The starting design is a 65-residue minibinder that lays its second and third helices against a mostly helical patch of peptide methionine sulfoxide reductase MsrA from Paracoccus. All structures and binding outcomes described here come from computation, not from measurement.

Target sequence: MTNHAIFDRPMDAPLPQGYDQAVFGMGCYRAPERLFWKQNGVWLTQVGFAGGQTENPTPDQVGSGQTGHAQVVRVVFDSSLISYDHLLQLFWEHHDPTQGERQGDDVGSQYRSLIMVFSNSQRTVAEASKVDYGNRLAVAGFGAITTQIISAAPFWPAPDADQQYLEKNPDADCSLQGTGVEASIPNPDPN

Starting binder sequence: MTEKRRRIEASVREQQRHLAEGRPREAADEAERLSERVRADPDLASDDRDFALRAVLSTMRAASA

The two are predicted to dock like this:
């Protein structure tokens, strides 16, 4: 079993008691994983596939666009240090959620904007933030948010070589490009 | 539409009362119920939906503080 290159924890570590998880699709998962592992309160990150029907998908199968899966990042976090709402702010601000089945130059359903929620609380906040950010985008002249919000479903990890790709490949260039529109200001941390 | 807005406002006031009384879990529960009702109502006016979901977001943020 491989350890996370930043946190030095097993990549298959179980969710710690009292911690939560979030899953986001924001296009190619390389830069989003780095965005989240840099946040204080994030305990583990993992890239993979979710939201489709194909079981045990390979990267090539997902890359074909035929599995229904999106590329996603799974974020395990300590909710006493970083809130789910704060993770949503990062999500909304660091990609264009209006692009349907693409993100920038990456065309295909695997690159769609997606939120997988793991509780009624997460769904409530995710759905409300989508409306709020959508209104902000409309004022700024963007189209409608196309983000798919789905209930918890299997997360299929990508191969180890894809995990922490930007740490393992310092010459790689992968950037996040948001809309320039701020999401709403989150409440103070729960502590 | 006016009746729907009054029900939304009543829910928001209940959420605020729970927060004021130090009952954040009860406030969040009411916000979650309002969110479910709003999502389930395709005929709700967009202004009422926006008002409700902004209030829900505010309550959920306050309840987690």
């Amino acid at each position: 079993m491989t350890n996370h290159a930043i946190f030095d924890r097993p990549m298959d570590a179980p969710l710690p008691q009292g911690y939560d998880q979030a899953v986001f699709g924001m296009g190619c998962y390389r830069a989003p994983e780095r965005l989240f592992w840099k946040q204080n309160g994030v305990w583990l990150t993992q890239v993979g596939f979710a939201g489709g029907q194909t079981e045990n998908p390979t990267p090539d199968q997902v890359g074909s666009g035929q599995t229904g899966h999106a590329q996603v990042v799974r974020v395990v976090f300590d909710s006493s240090l970083i809130s789910y709402d704060h993770l949503l702010q990062l999500f909304w601000e660091h990609h264009d959620p209006t692009q349907g089945e693409r993100q920038g130059d990456d065309v295909g359903s695997q690159y769609r904007s997606l939120i997988m929620v793991f509780s009624n609380s997460q769904r409530t906040v995710a759905e409300a933030s989508k409306v709020d950010y959508g209104n902000r985008l409309a004022v700024a002249g963007f189209g409608a948010i196309t983000t798919q919000i789905i209930s918890a479903a299997p997360f299929w990890p990508a191969p180890d070589a894809d995990q922490q790709y930007l740490e393992k490949n310092p010459d790689a260039d992968c950037s996040l490009q948001g809309t320039g529109v701020e999401a709403s200001i989150p409440n103070p941390d729960p502590n | 539409m006016t009746e729907k807005r009054r029900r939304i406002e009543a829910s928001v006031r209940e959420q605020q009362r729970h927060l004021a009384e130090g009952r954040p879990r009860e406030a969040a529960d009411e916000a979650e119920r309002l969110s479910e009702r709003v999502r389930a109502d395709p005929d709700l006016a967009s202004d009422d939906r926006d008002f409700a979901l902004r209030a829900v977001l505010s309550t959920m943020r306050a309840a987690s503080a």

From the binder's helix 2, Glu32 rests against target Asn120, Ser121 and Thr124, Ser35 against Thr124, and Arg39 against Arg123 and Glu127. Helix 3 follows the same stretch of target: binder Met60 covers Ser121, Thr124 and Val125, Leu57 meets Ala128 and Asp132, Leu53 meets Ala128 and Val131, and Asp50 hydrogen-bonds to Asn135. Binder Arg61 forms a salt bridge with target Asp85 and hydrogen bonds with Ser184 and Asn187. Each design below is compared with the parent sequence, meaning the best design up to that point.

With p.Met60Glu, in helix 3, the binder is predicted to bind much more weakly. Methionine lies over target Ser121, Thr124 and Val125, whereas the glutamate design cannot be placed reliably on the target. A likely reason is that a carboxylate would have to shed water here with no positive partner to compensate.

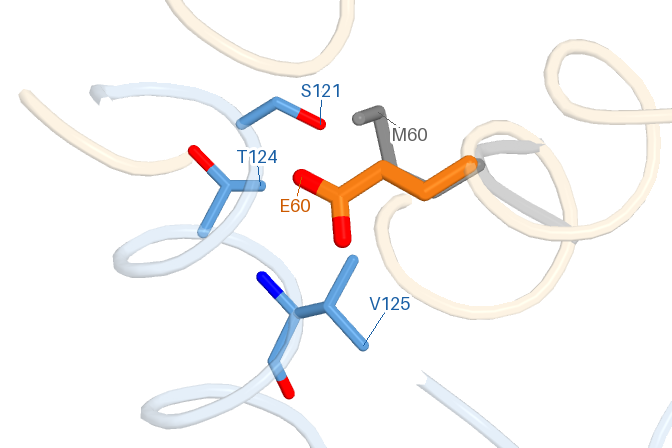
The p.Met60Glu edit overlaid on the parent's pose beside target Ser121, Thr124 and Val125, with the old side chain gray, the new one orange and target residues blue. Only one of the repeated predictions is pictured each time, with dashes for its possible hydrogen bonds; only those that persist from model to model count as bonds in the text.

The helix 2 edit p.Ala31Ser leaves predicted binding about the same. Both side chains only graze target Thr124, so the added hydroxyl seems to have little to work with. Binder Arg61 loses its contacts with target Asn187 at no evident cost. The edit is not kept.

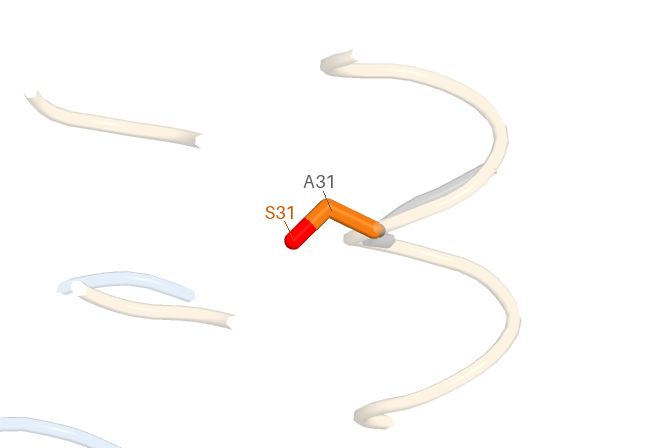
A close-up of p.Ala31Ser, with no target residue near enough to draw.

At the binder's C-terminus, p.Ala65Glu is expected to hurt. Alanine has no lasting contact with the target and the new design's placement is uncertain, so contacts do not explain the result. Repulsion from nearby target Asp189 is one possibility.

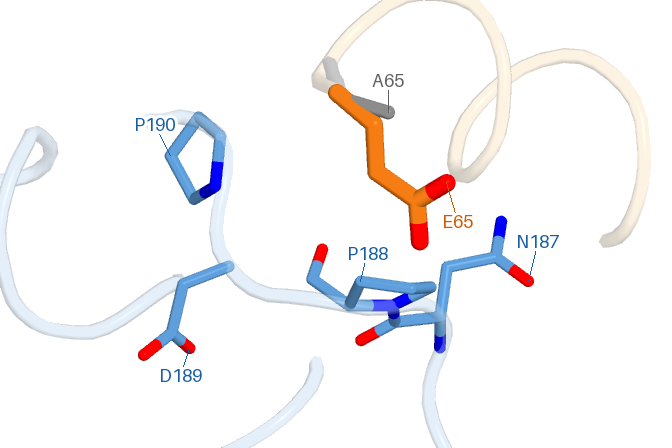
The p.Ala65Glu edit overlaid on the parent's pose, near target Asn187, Pro188, Asp189 and Pro190.

The modelled interaction gets much weaker with p.Glu32Gly. Glutamate reaches from helix 2 to target Asn120, Ser121 and Thr124, and without it no dependable binding arrangement emerges. Glycine removes the side chain and also tends to loosen helices, and either effect could contribute.

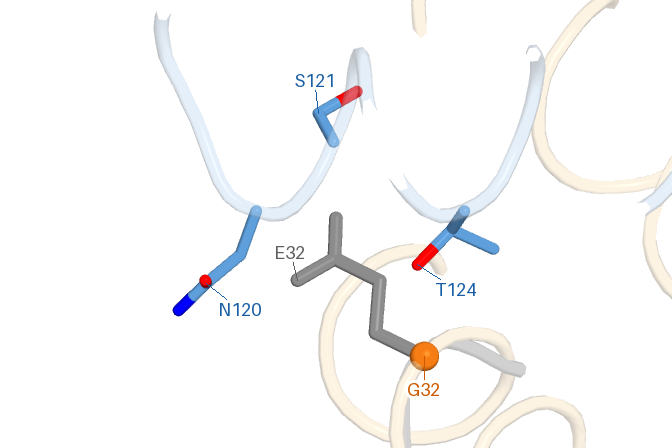
The p.Glu32Gly site with target Asn120, Ser121 and Thr124.

One turn along helix 2, p.Ser35Ala gives a design predicted to bind more weakly. Serine sits against target Thr124, while the alanine design has no well-defined position on the target. Only a hydroxyl is removed, which suggests that this small polar group suits the spot beside the threonine.

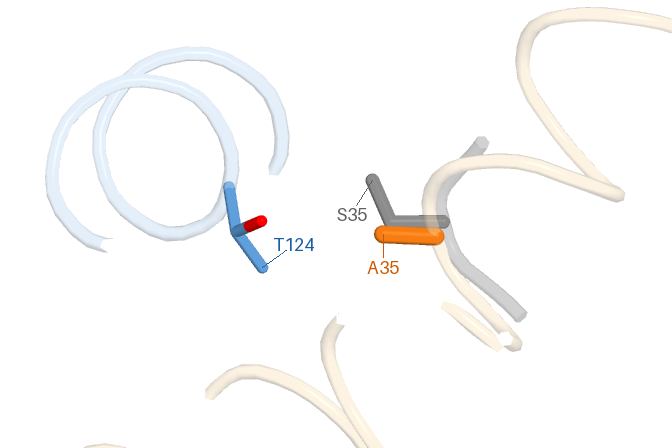
The p.Ser35Ala site next to target Thr124.

The edit p.Ala65Arg makes no appreciable difference to the modelled interaction. Like alanine, arginine finds no steady partner, and binder Arg61 lets go of target Ser184 and Asn187. Since a long positive side chain is tolerated, the earlier glutamate probably suffers from its charge more than its size. The starting design remains the parent sequence.

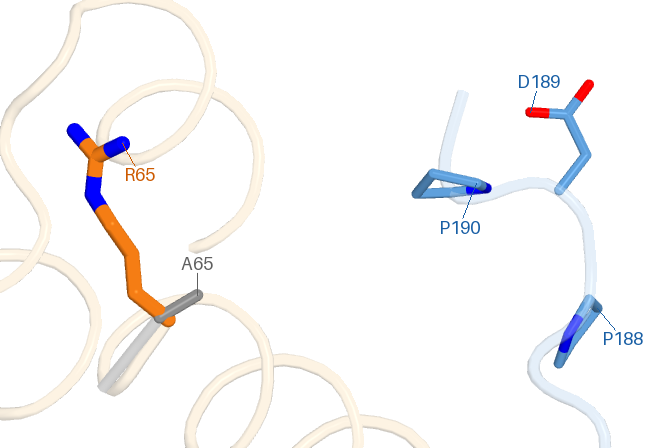
The p.Ala65Arg site with target Pro188, Asp189 and Pro190.

A design carrying p.Arg39Leu/p.Ala65Gln is predicted to bind much more tightly, and it becomes the parent sequence. In helix 2, Arg39 touches both target Arg123 and Glu127, while Leu39 keeps only Glu127. Leucine may relieve repulsion between the two arginines while still covering the hydrocarbon part of the glutamate. Gln65 makes no stable contact, and binder Arg61 again loses target Ser184 and Asn187. The contacts point toward position 39, but neither edit is tested alone, so the gain belongs to the pair.

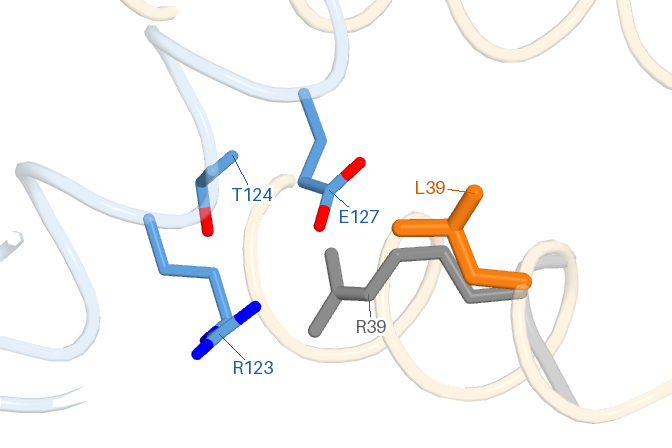
The p.Arg39Leu site among target Arg123, Thr124 and Glu127.

On this new parent, p.Leu39Gly makes the modelled interaction much weaker. The contact with target Glu127 disappears, and a regained hydrogen bond from binder Arg61 to target Ser184 does not make up for it. Simply lacking arginine is apparently not enough: leucine seems to contribute its own packing, helix stability or both.

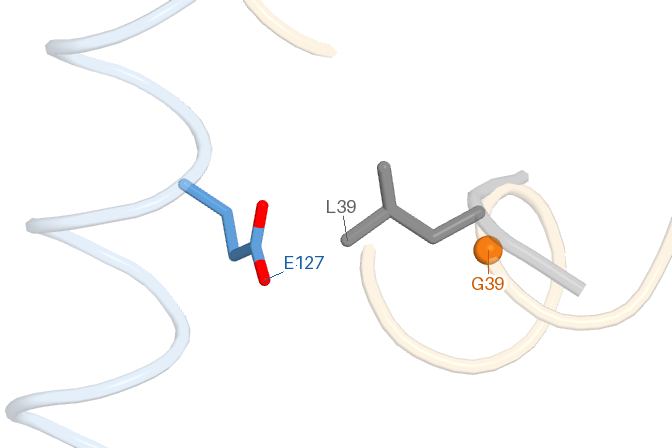
The p.Leu39Gly site opposite target Glu127.

The edit p.Ser35Tyr is expected to hurt badly. In the parent sequence, serine only brushes target Thr124, and the tyrosine design has no trustworthy placement. The ring is probably too large for the gap between the helices. Taken with the alanine result, this suggests a preference for something both small and polar.

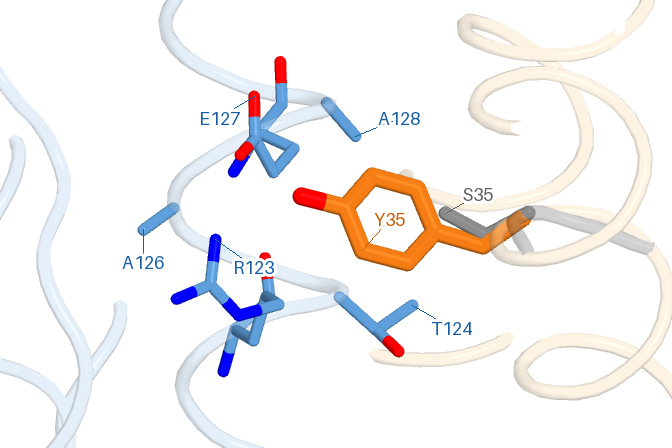
The p.Ser35Tyr edit overlaid on the parent's pose, with target Arg123, Thr124, Ala126, Glu127 and Ala128.

With p.Leu39Lys, the design is predicted to bind far more weakly. Leucine's contact with target Glu127 gives way to an uncertain complex. Lysine might look like a natural partner for that glutamate, but target Arg123 is also close. Both positive residues tried here belong to poorer designs, consistent with a site that favors an uncharged, hydrophobic side chain.

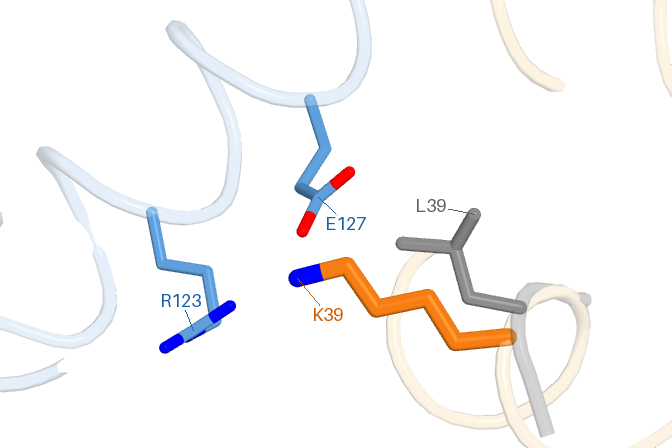
The p.Leu39Lys edit overlaid on the parent's pose, beside target Arg123 and Glu127.

In helix 3, p.Leu53Met makes the modelled interaction much stronger and is carried forward. Methionine retains leucine's contacts with target Ala128 and Val131 and also reaches Glu127. Its longer, unbranched chain plausibly follows this surface more closely. Next door, binder Arg54 gains a salt bridge with target Asp132, which may be part of the benefit.

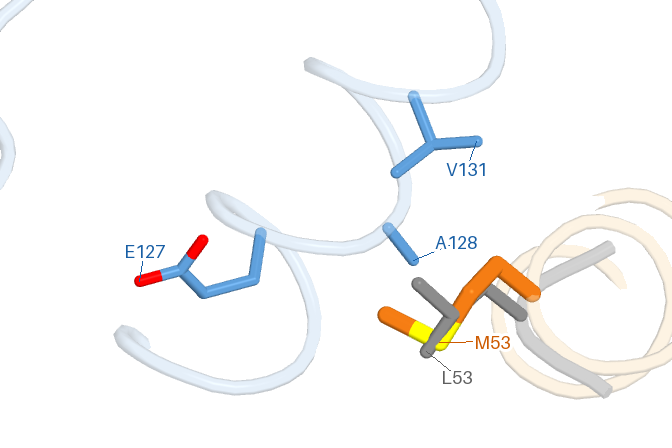
The p.Leu53Met site against target Glu127, Ala128 and Val131.

Predicted binding is essentially unchanged by p.Asp50Asn, and the parent sequence stays as it is. Aspartate and asparagine are similar in shape, and each hydrogen-bonds from helix 3 to target Asn135. The negative charge therefore appears to matter little here.

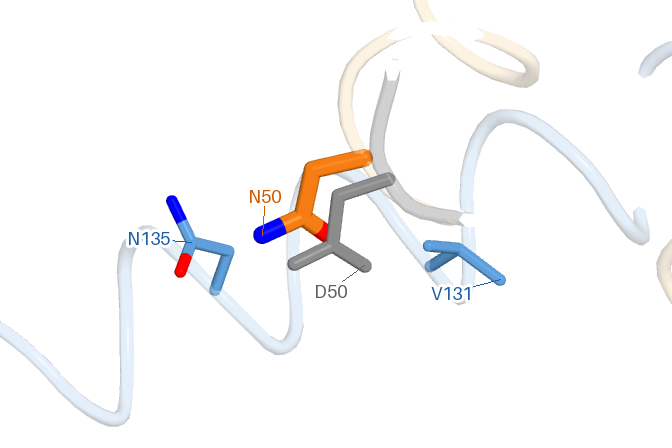
The p.Asp50Asn site with target Val131 and Asn135.

The combination p.Met53Phe/p.Met60Asn is expected to hurt greatly. In the parent, Met53 covers target Glu127, Ala128 and Val131, and Met60 covers Ser121, Thr124 and Val125. With both replaced, the binder cannot be positioned with confidence. A short polar residue at 60 may fit poorly, much as glutamate seems to, but this design alone cannot divide the loss between its edits.

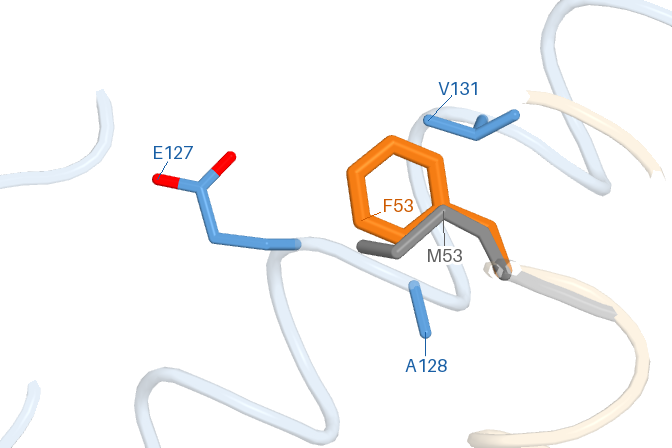
The p.Met53Phe edit of the paired design overlaid on the parent's pose, with target Glu127, Ala128 and Val131.

The design with p.Asp50Leu is predicted to bind more tightly and takes over as the parent sequence. It trades the hydrogen bond to target Asn135 for packing against both Val131 and Asn135, and binder Arg54 now also rests against target Asp132. Covering the nonpolar valine is probably worth more than a hydrogen bond for which water can compete. That would also explain why asparagine changes so little.

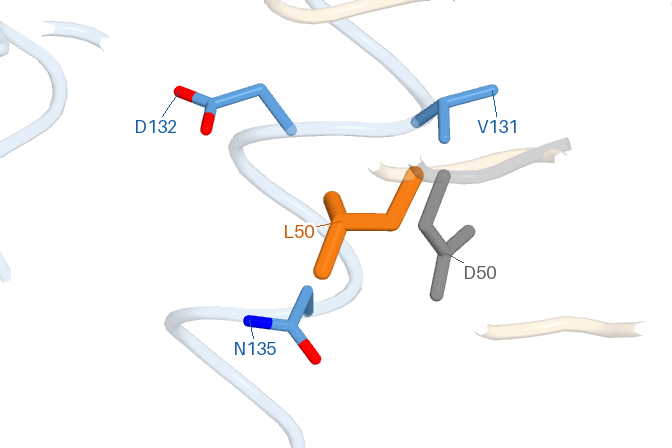
The p.Asp50Leu site with target Val131, Asp132 and Asn135.

When p.Met53Phe is made by itself, the modelled interaction gets weaker, so methionine stays. Phenylalanine touches the same target residues, Glu127, Ala128 and Val131, so the partners do not account for the difference. A rigid ring may conform less well than a flexible chain. The loss is milder than with p.Met53Phe/p.Met60Asn, hinting that Asn60 carries its own cost, although the two parents differ at position 50.

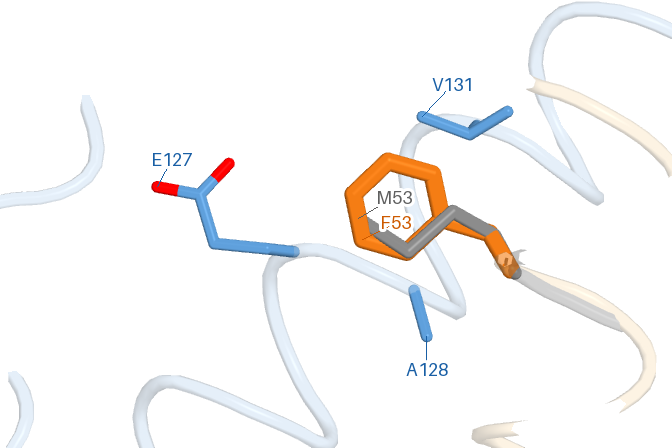
The p.Met53Phe site against target Glu127, Ala128 and Val131.

The best design overall is p.Arg39Leu/p.Asp50Leu/p.Leu53Met/p.Ala65Gln. It is predicted to bind much more tightly than the starting design, and its interface is modelled with confidence.

Final binder sequence: MTEKRRRIEASVREQQRHLAEGRPREAADEAERLSERVLADPDLASDDRLFAMRAVLSTMRAASQ

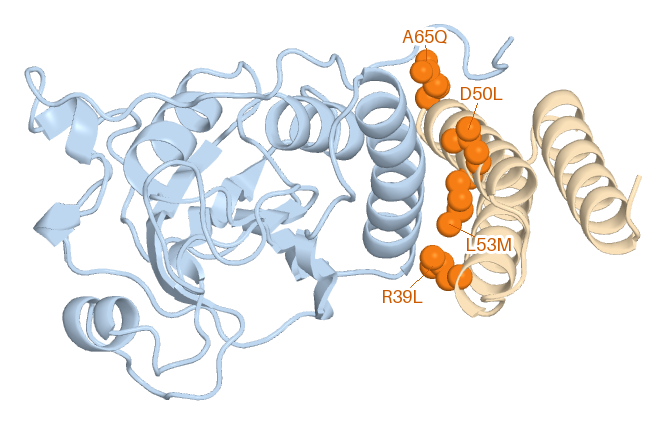
The whole final complex, with the target pale blue, the binder pale orange and side chains that differ from the start as orange spheres.

For this target, the predictions favor nonpolar, nonaromatic side chains along the MsrA helix from Ser121 to Asn135. On the binder, that means leucine at 39 against target Glu127, leucine at 50 over Val131 and Asn135, flexible methionine at 53 across Glu127, Ala128 and Val131, and methionine at 60 over Ser121, Thr124 and Val125. Binder Arg49, Val56 and Leu57 add to the modelled packing, though no edit tests them.

Polar residues border this strip. The predictions favor keeping binder Glu32, which hydrogen-bonds to target Asn120 and Ser121 in the final model, and a small hydroxyl-bearing residue at 35. Binder Arg54 and Arg61, also untested, form salt bridges with target Asp132 and Asp85 respectively, although Arg54 lies close to the like charge of target Arg136. The binder choices they disfavor are glycine at 32 or 39, positive charge at 39, aromatic rings at 35 or 53, acidic and probably short polar residues at 60, and glutamate at 65.